# Substitutions in a minibinder against serine O-acetyltransferase

The starting design was a 94-residue minibinder set against loops and strands of serine O-acetyltransferase from Bacillota, or possibly one domain of that enzyme. All structures and binding outcomes described here were computed, not measured.

Target sequence: MVIGDYVNIGNNCKLYHGVTLGQNRGKFPKLGNNIIIYSGAKVIGDVNIGDNSVIGANSVVTNDMPSDSIIVGSPAKVVGKRTNIDEFY

Starting design: SNEALDYGKAIYNSDVDIEPAKEVIIALGDLAKESKDPGLKKEYVNLAAHLAIKYAKKVKTAKQRDDIISTLEEVKEFGDAALVEKAIKAVRNN

Structure prediction before any mutation:
């Protein structure tokens, strides 16, 4: 896991193995609350990630991402919305 | 914490496009075949079945349908039989 010096991370975030939160041109990511980032994902540069969003494994995020979203791919895109963070079945 | 189960649960508690949901179902099926732990096999298969039921209405193509059904058929012995059969019916009948 690599986290740059000036990255801002909200409450109750979960980061899996191999996640990178890195700078680009002196700008750093800002993560909201209740974000889950799965293994090997990279969040790079001056991007804001909204609350309650999920970033899928090995995704590369270089743009702002909304709240309550499922975000996957390289380059990453919004592929859905979270409807209930803690509900299972 | 099992990352694959956590991700599958996150997708279950979401409204995503069918292709991401299908990818998770297939990955859970593959993990069930590879696992040496019968309890973990059951967790993978049951979660895949629940995902298939929830996302059945989003299946639009024969390939999507066939991919999901063949995955569930291959691993149904590892899960709750009634649940897996319900999932196969839901996807087939959509």
């Amino acid at each position: 896991m690599v986290i740059g010096d000036y990255v801002n991370i909200g409450n109750n975030c979960k980061l899996y193995h191999g996640v990178t939160l890195g700078q680009n041109r002196g700008k750093f990511p800002k993560l909201g609350n209740n974000i889950i980032i799965y293994s090997g994902a990279k969040v790079i540069g001056d991007v804001n990630i909204g609350d309650n969003s999920v970033i899928g494994a090995n995704s590369v995020v270089t743009n702002d991402m909304p709240s309550d979203s499922i975000i996957v791919g390289s380059p990453a895109k919004v592929v859905g919305k979270r409807t209930n963070i803690d509900e299972f079945y | 914490s099992n990352e694959a189960l956590d991700y599958g649960k996150a997708i279950y508690n979401s409204d995503v496009d069918i292709e991401p949901a299908k990818e998770v179902i297939i990955a859970l099926g593959d993990l069930a075949k590879e696992s040496k732990d019968p309890g973990l096999k059951k967790e993978y298969v049951n979660l895949a079945a629940h995902l298939a039921i929830k996302y059945a209405k989003k299946v639009k193509t024969a390939k999507q349908r066939d991919d999901i059904i063949s995955t569930l058929e291959e691993v149904k012995e590892f899960g709750d039989a009634a649940l897996v059969e319900k999932a196969i019916k839901a996807v087939r009948n959509n």

On the binder's first helix, Glu3 lay against target Tyr16 and Tyr38 and hydrogen-bonded to Ser39, Asp6 engaged target Lys14 and Tyr16, and Tyr7 rested on target Tyr38 and Gly56. Binder residues 13 to 17, which included a short strand, paired backbone to backbone with the target stretch from Val79 to Asn84. Binder Tyr12, Leu47 and His50 gathered around the target's terminal Tyr89.

## Trial 1

Changing lysine 9 to tyrosine gave a predicted loss against the starting design. The lysine, on the first helix, had only grazed target Phe88, and the variant could not be placed reliably. So light a contact did not explain the loss, although a rigid ring may have been harder to accommodate than a flexible chain.

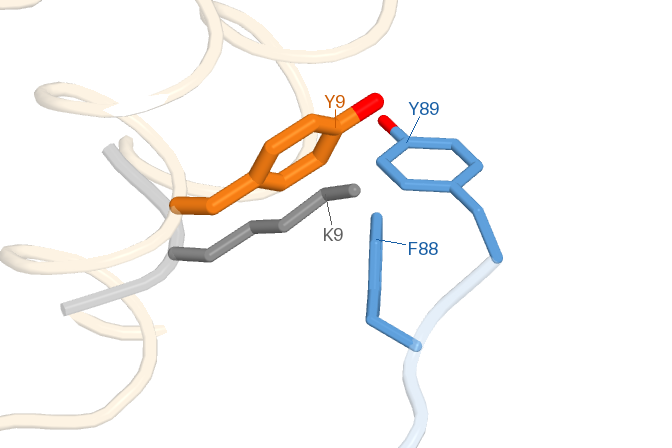
Lysine 9 (gray) to tyrosine (orange), with target Phe88 and Tyr89 (blue). Here and below, any dashes link polar atoms that lie close in one sampled model; a bond that most other predictions lack is treated as absent in the text.

## Trial 2

With glutamate 3 to tyrosine, aspartate 6 to isoleucine, aspartate 15 to glutamine and valine 16 to methionine, computed binding went down sharply. No dependable pose emerged. Isoleucine could not reproduce the salt bridge from binder Asp6 to target Lys14, and the glutamate that had bonded to target Ser39 was gone, but neither change was isolated.

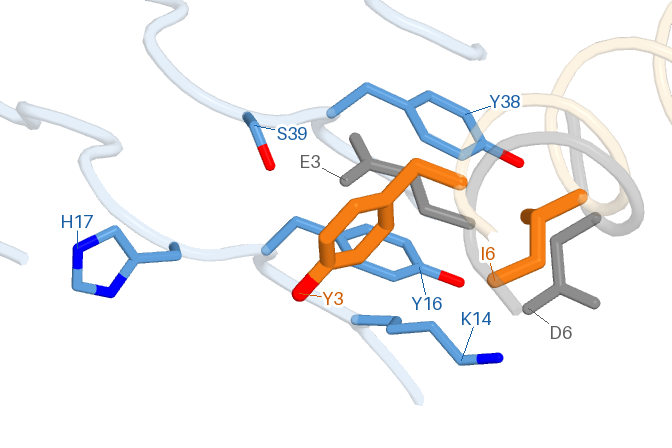
Glutamate 3 to tyrosine and aspartate 6 to isoleucine, overlaid on the earlier pose near target Lys14, Tyr16 and Ser39.

## Trial 3

Lysine 9 to arginine, lysine 36 to threonine and leucine 47 to alanine made the design more likely to bind, by the model, and this variant became the working design. Arg9 kept the positive charge and brushed target Tyr89 instead of Phe88. Ala47, on the third helix, gave up the leucine's packing and backbone hydrogen bond with target Tyr89, while loop position 36 had no lasting contact before or after. These contacts did not account for the gain.

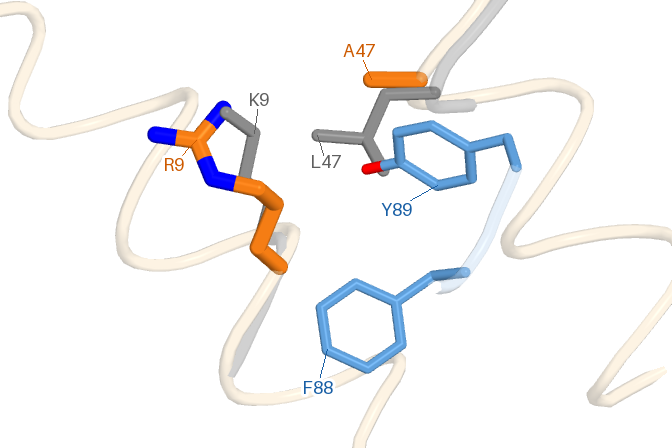
Lysine 9 to arginine and leucine 47 to alanine, with target Phe88 and Tyr89.

## Trial 4

Tyrosine 7 to aspartate, asparagine 13 to lysine and alanine 47 to valine produced a large predicted loss, and the binder's placement became uncertain. Aspartate put a short, charged group where a ring had covered target Tyr38 and Gly56, a plausible cost. Replacing Asn13, whose backbone had bonded to target Thr83, may also have contributed.

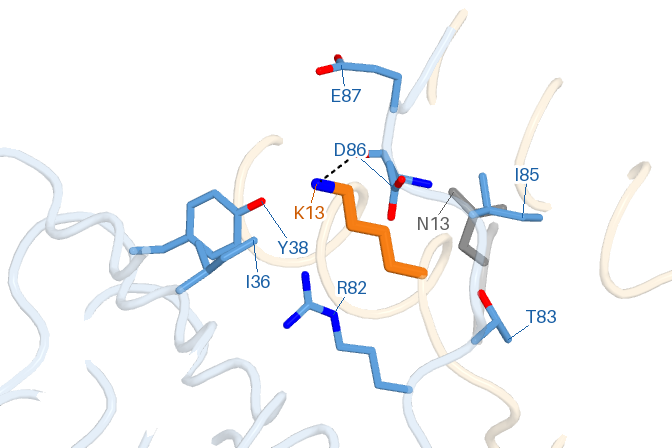
Asparagine 13 to lysine, with target Arg82, Thr83 and Glu87.

## Trial 5

The variant with tyrosine 7 to glutamine, alanine 10 to leucine, aspartate 15 to leucine and aspartate 17 to glutamate was far less likely to bind, by the model, and lacked a reliable pose. The aspartates had held target Lys81 and Val79 through backbone atoms, which the new residues also possessed. Losing the ring at position 7, or crowding target Tyr38 with Leu10, offered more direct but untested explanations.

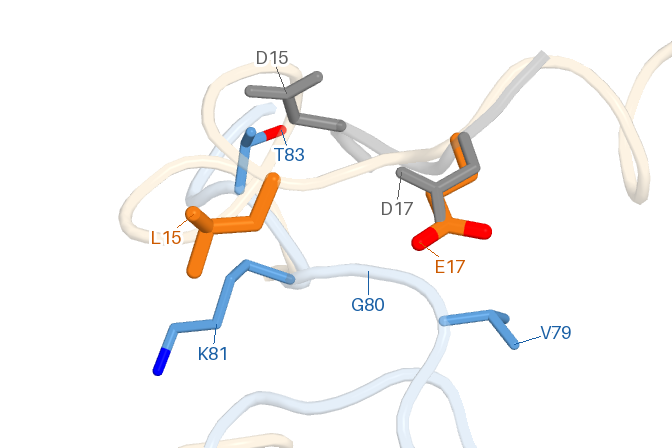
Aspartate 15 to leucine and aspartate 17 to glutamate, overlaid on the earlier pose beside target Val79, Gly80 and Lys81.

## Trial 6

Serine 1 to alanine, glutamate 3 to asparagine, aspartate 6 to leucine and aspartate 15 to glutamate sent computed binding steeply down, leaving the pose in doubt. Binder Asp6 had paired with target Lys14 and hydrogen-bonded to Tyr16 and Tyr38, which a leucine side chain could not do. The shorter Asn3 may also have reached target Ser39 less well.

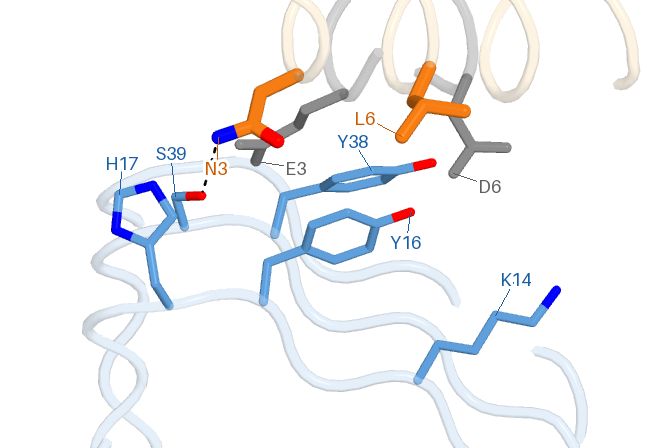
Glutamate 3 to asparagine and aspartate 6 to leucine, with target Lys14, Tyr16, Tyr38 and Ser39.

## Trial 7

Combining glutamate 3 to valine, tyrosine 7 to leucine, serine 14 to tyrosine and aspartate 15 to glutamate brought a large predicted loss. The model found no trustworthy arrangement. Val3 had no polar side chain to offer target Ser39, and Tyr14 may have been too bulky where serine had sat against target Ile70.

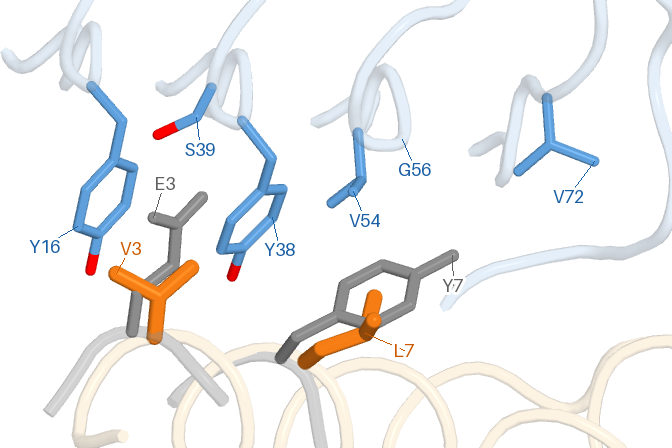
Glutamate 3 to valine and tyrosine 7 to leucine, overlaid on the earlier pose near target Tyr38, Ser39 and Gly56.

## Trial 8

Arginine 9 to tryptophan, alone, made the design much less likely to bind, by the model. The arginine had only skimmed target Tyr89, yet the variant could not be positioned with confidence. Together with trial 1, this suggested that position 9 suited a flexible, positively charged side chain better than a large aromatic one.

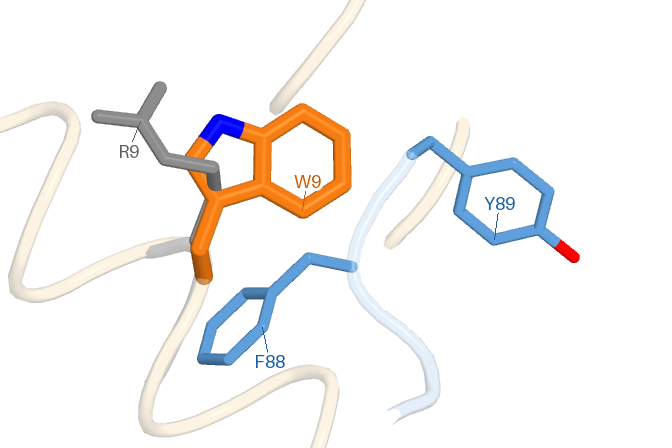
Arginine 9 to tryptophan, with target Phe88 and Tyr89.

## Trial 9

After asparagine 2 to aspartate, tyrosine 7 to phenylalanine, alanine 27 to serine and proline 38 to alanine, computed binding went up, and all four substitutions entered the working design. Only position 7 was in steady contact with the target: Phe7 stayed on target Tyr38 and Gly56 and also reached Val54. Binder Asp6 gained packing against target Tyr38, as did binder Ile11 against target Ile70. A ring without a hydroxyl plausibly suited this nonpolar patch, though the other substitutions could have helped indirectly.

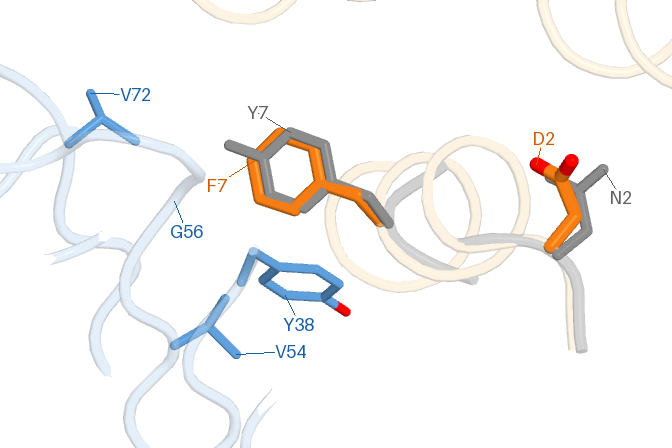
Tyrosine 7 to phenylalanine and asparagine 2 to aspartate, with target Tyr38, Val54 and Gly56.

## Trial 10

Glutamate 3 to phenylalanine, aspartate 6 to leucine, glycine 8 to methionine and histidine 50 to valine led to a large predicted loss, with no convincing pose. Nonpolar groups replaced the carboxylates that had engaged target Lys14, Tyr16, Tyr38 and Ser39, probably leaving those polar groups without binder partners. The histidine ring that had leaned on target Tyr89 was removed as well.

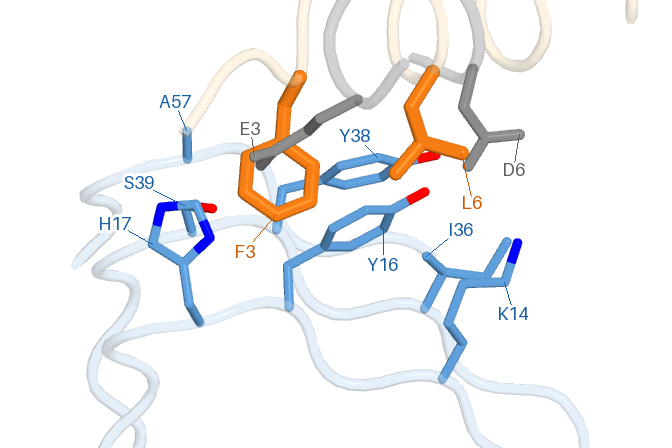
Glutamate 3 to phenylalanine and aspartate 6 to leucine, overlaid on the earlier pose near target Lys14, Tyr16, Tyr38 and Ser39.

## Trial 11

Alanine 10 to valine, alone, gave a large predicted gain and was carried into the working design. The alanine, on the first helix, had made only glancing contact with target Tyr38 and Ile70, whereas valine settled against target Val54, which binder Phe7 also touched. Its extra methyl groups probably filled a small hydrophobic gap, outweighing the lost contact between binder Ile11 and target Ile70.

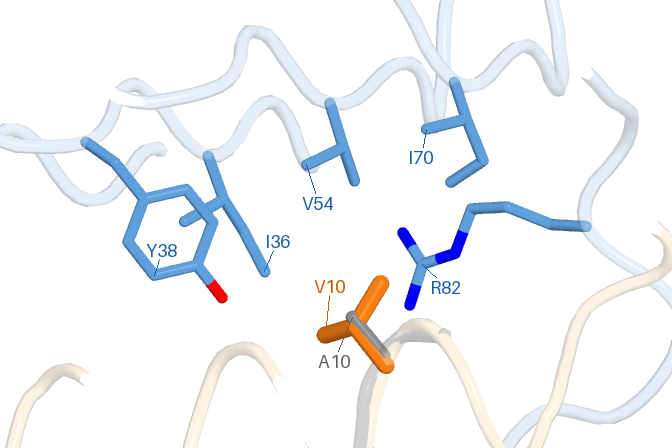
Alanine 10 to valine, with target Tyr38, Val54 and Ile70.

## Trial 12

With glutamate 3 to isoleucine, asparagine 13 to threonine and valine 16 to histidine, the design was far less likely to bind, by the model, and its pose was unresolved. Glu3 had bonded to target Ser39, Asn13 had fitted against target Asn84 and Glu87, and Val16 had covered target Ile70 and Gly80. Disturbing any of these regions could have been responsible.

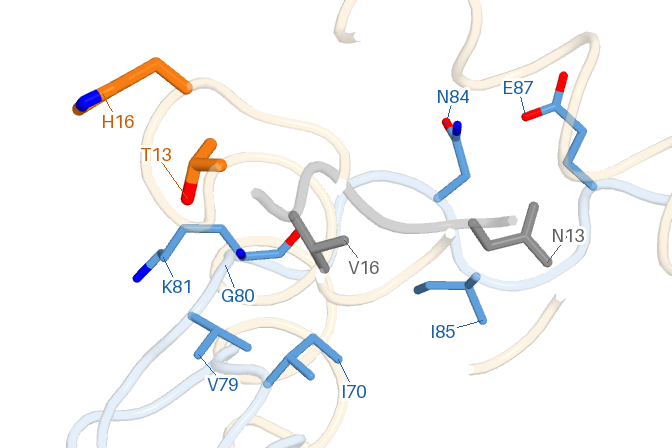
Asparagine 13 to threonine and valine 16 to histidine, overlaid on the earlier pose beside target Ile70, Gly80, Asn84 and Glu87.

## Trial 13

Tyrosine 12 to phenylalanine, aspartate 15 to glutamine and valine 16 to asparagine drove computed binding far down, and no placement was credible. As in trial 12, a polar residue replaced the valine facing target Ile70, a likely mismatch with that hydrocarbon side chain. Removing the hydroxyl from Tyr12, which had lain against target Glu87 and Tyr89, could also have mattered.

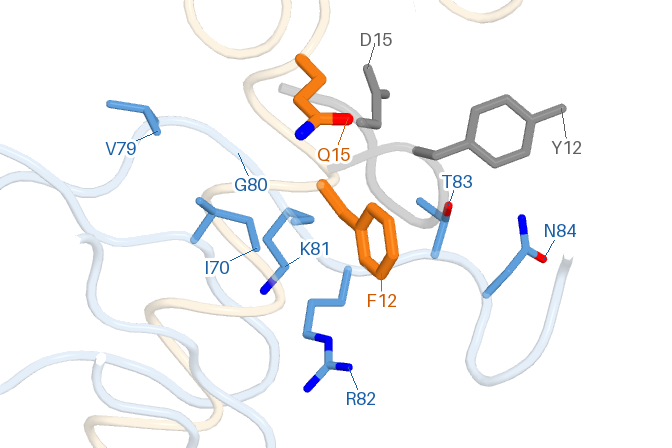
Tyrosine 12 to phenylalanine and aspartate 15 to glutamine, overlaid on the earlier pose near target Lys81, Thr83 and Asn84.

## Trial 14

Glutamate 3 to aspartate, aspartate 6 to serine and aspartate 15 to glutamine resulted in a predicted loss, although the binder kept a defined pose. Asp3 still touched target Tyr16 and bonded to Ser39, but lost the bond to the Ser39 backbone and the packing against Tyr38 and Ser39. Ser6 preserved the hydrogen bonds to target Tyr16 and Tyr38, and Gln15 kept its backbone bond to target Lys81. New contacts with target Tyr38 and Thr83 did not compensate. The shorter reach at position 3 was a likely cause, though the charges removed at positions 6 and 15 could not be excluded.

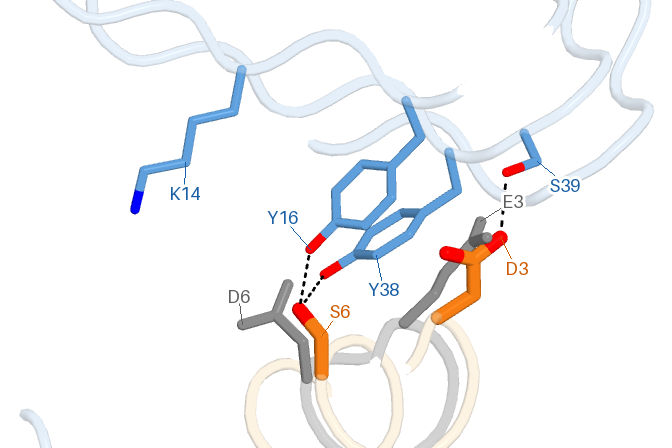
Glutamate 3 to aspartate and aspartate 6 to serine, with target Lys14, Tyr16, Tyr38 and Ser39.

## Trial 15

Following phenylalanine 7 to histidine, asparagine 13 to leucine and aspartate 17 to tyrosine, computed binding fell heavily, and the complex could not be modelled reliably. Histidine offered a smaller, more polar ring to the patch around target Val54, and leucine may have upset the fit that Asn13 had made with target Thr83, Asn84 and Glu87. Asp17 had bonded to target Val79 through its backbone, leaving the role of its side chain unclear.

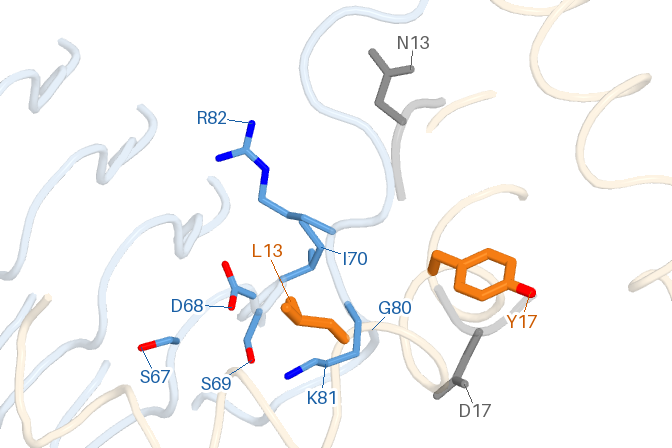
Asparagine 13 to leucine and aspartate 17 to tyrosine, overlaid on the earlier pose near target Ile70, Gly80, Lys81 and Arg82.

## Trial 16

Valine 10 to phenylalanine left the design much less likely to bind, by the model, so the valine was retained. It had fitted against target Val54, whereas the variant had no secure pose. With alanine apparently too small and phenylalanine presumably too large, the space seemed tightly limited.

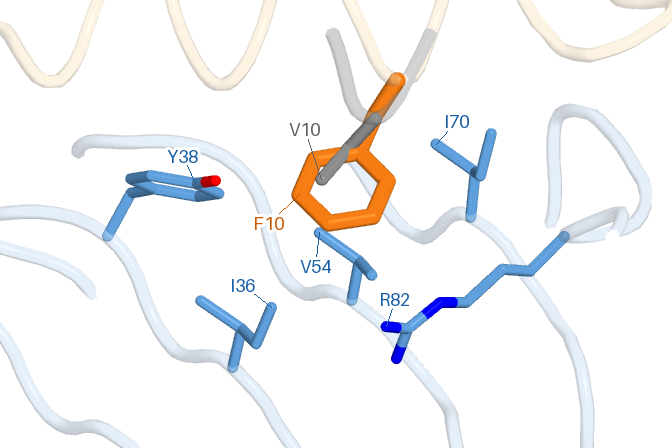
Valine 10 to phenylalanine, with target Ile36, Tyr38, Val54 and Ile70.

## Final design and target preferences

The best design was that of trial 11, which carried Arg9, Thr36 and Ala47 from trial 3, Asp2, Phe7, Ser27 and Ala38 from trial 9, and Val10. It showed a large predicted gain over the start, and its interface was modelled with confidence.

Final design: SDEALDFGRVIYNSDVDIEPAKEVIISLGDLAKESTDAGLKKEYVNAAAHLAIKYAKKVKTAKQRDDIISTLEEVKEFGDAALVEKAIKAVRNN

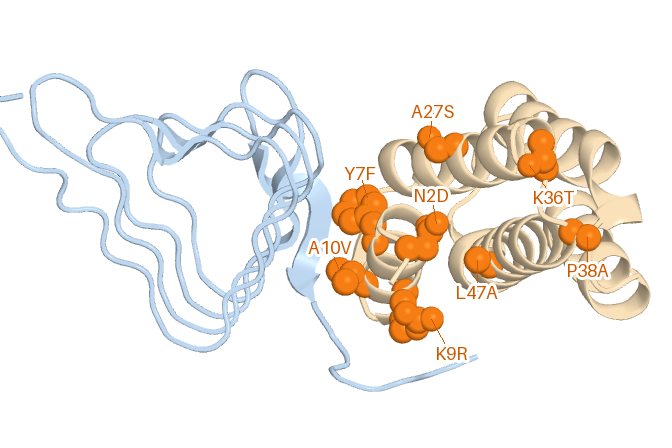
The final complex, with the target pale blue, the binder pale orange and side chains differing from the start as orange spheres.

On the first helix, the predictions favored closely sized hydrophobic side chains against target Val54: valine at position 10, the only gain traced to a single substitution, and phenylalanine at position 7. Beside these they favored polar partners for target Tyr16, Tyr38 and Ser39, namely a long-reaching glutamate at position 3 and a small hydrogen-bonding residue such as aspartate at position 6.

The favored interface also kept the backbone pairing of binder Asn13, Asp15 and Asp17 along target Val79 to Asn84, with compact Ser14 and nonpolar Val16 against target Ile70, Pro20 on target Val79, and the rings of Tyr12 and His50 on target Tyr89.

The predictions most clearly disfavored aromatic side chains at binder positions 9 and 10. They also went against hydrophobic residues at positions 3 and 6, polar replacements at 7 and 16, and the removal of Asn13, although those inferences rested on substitutions made in combination.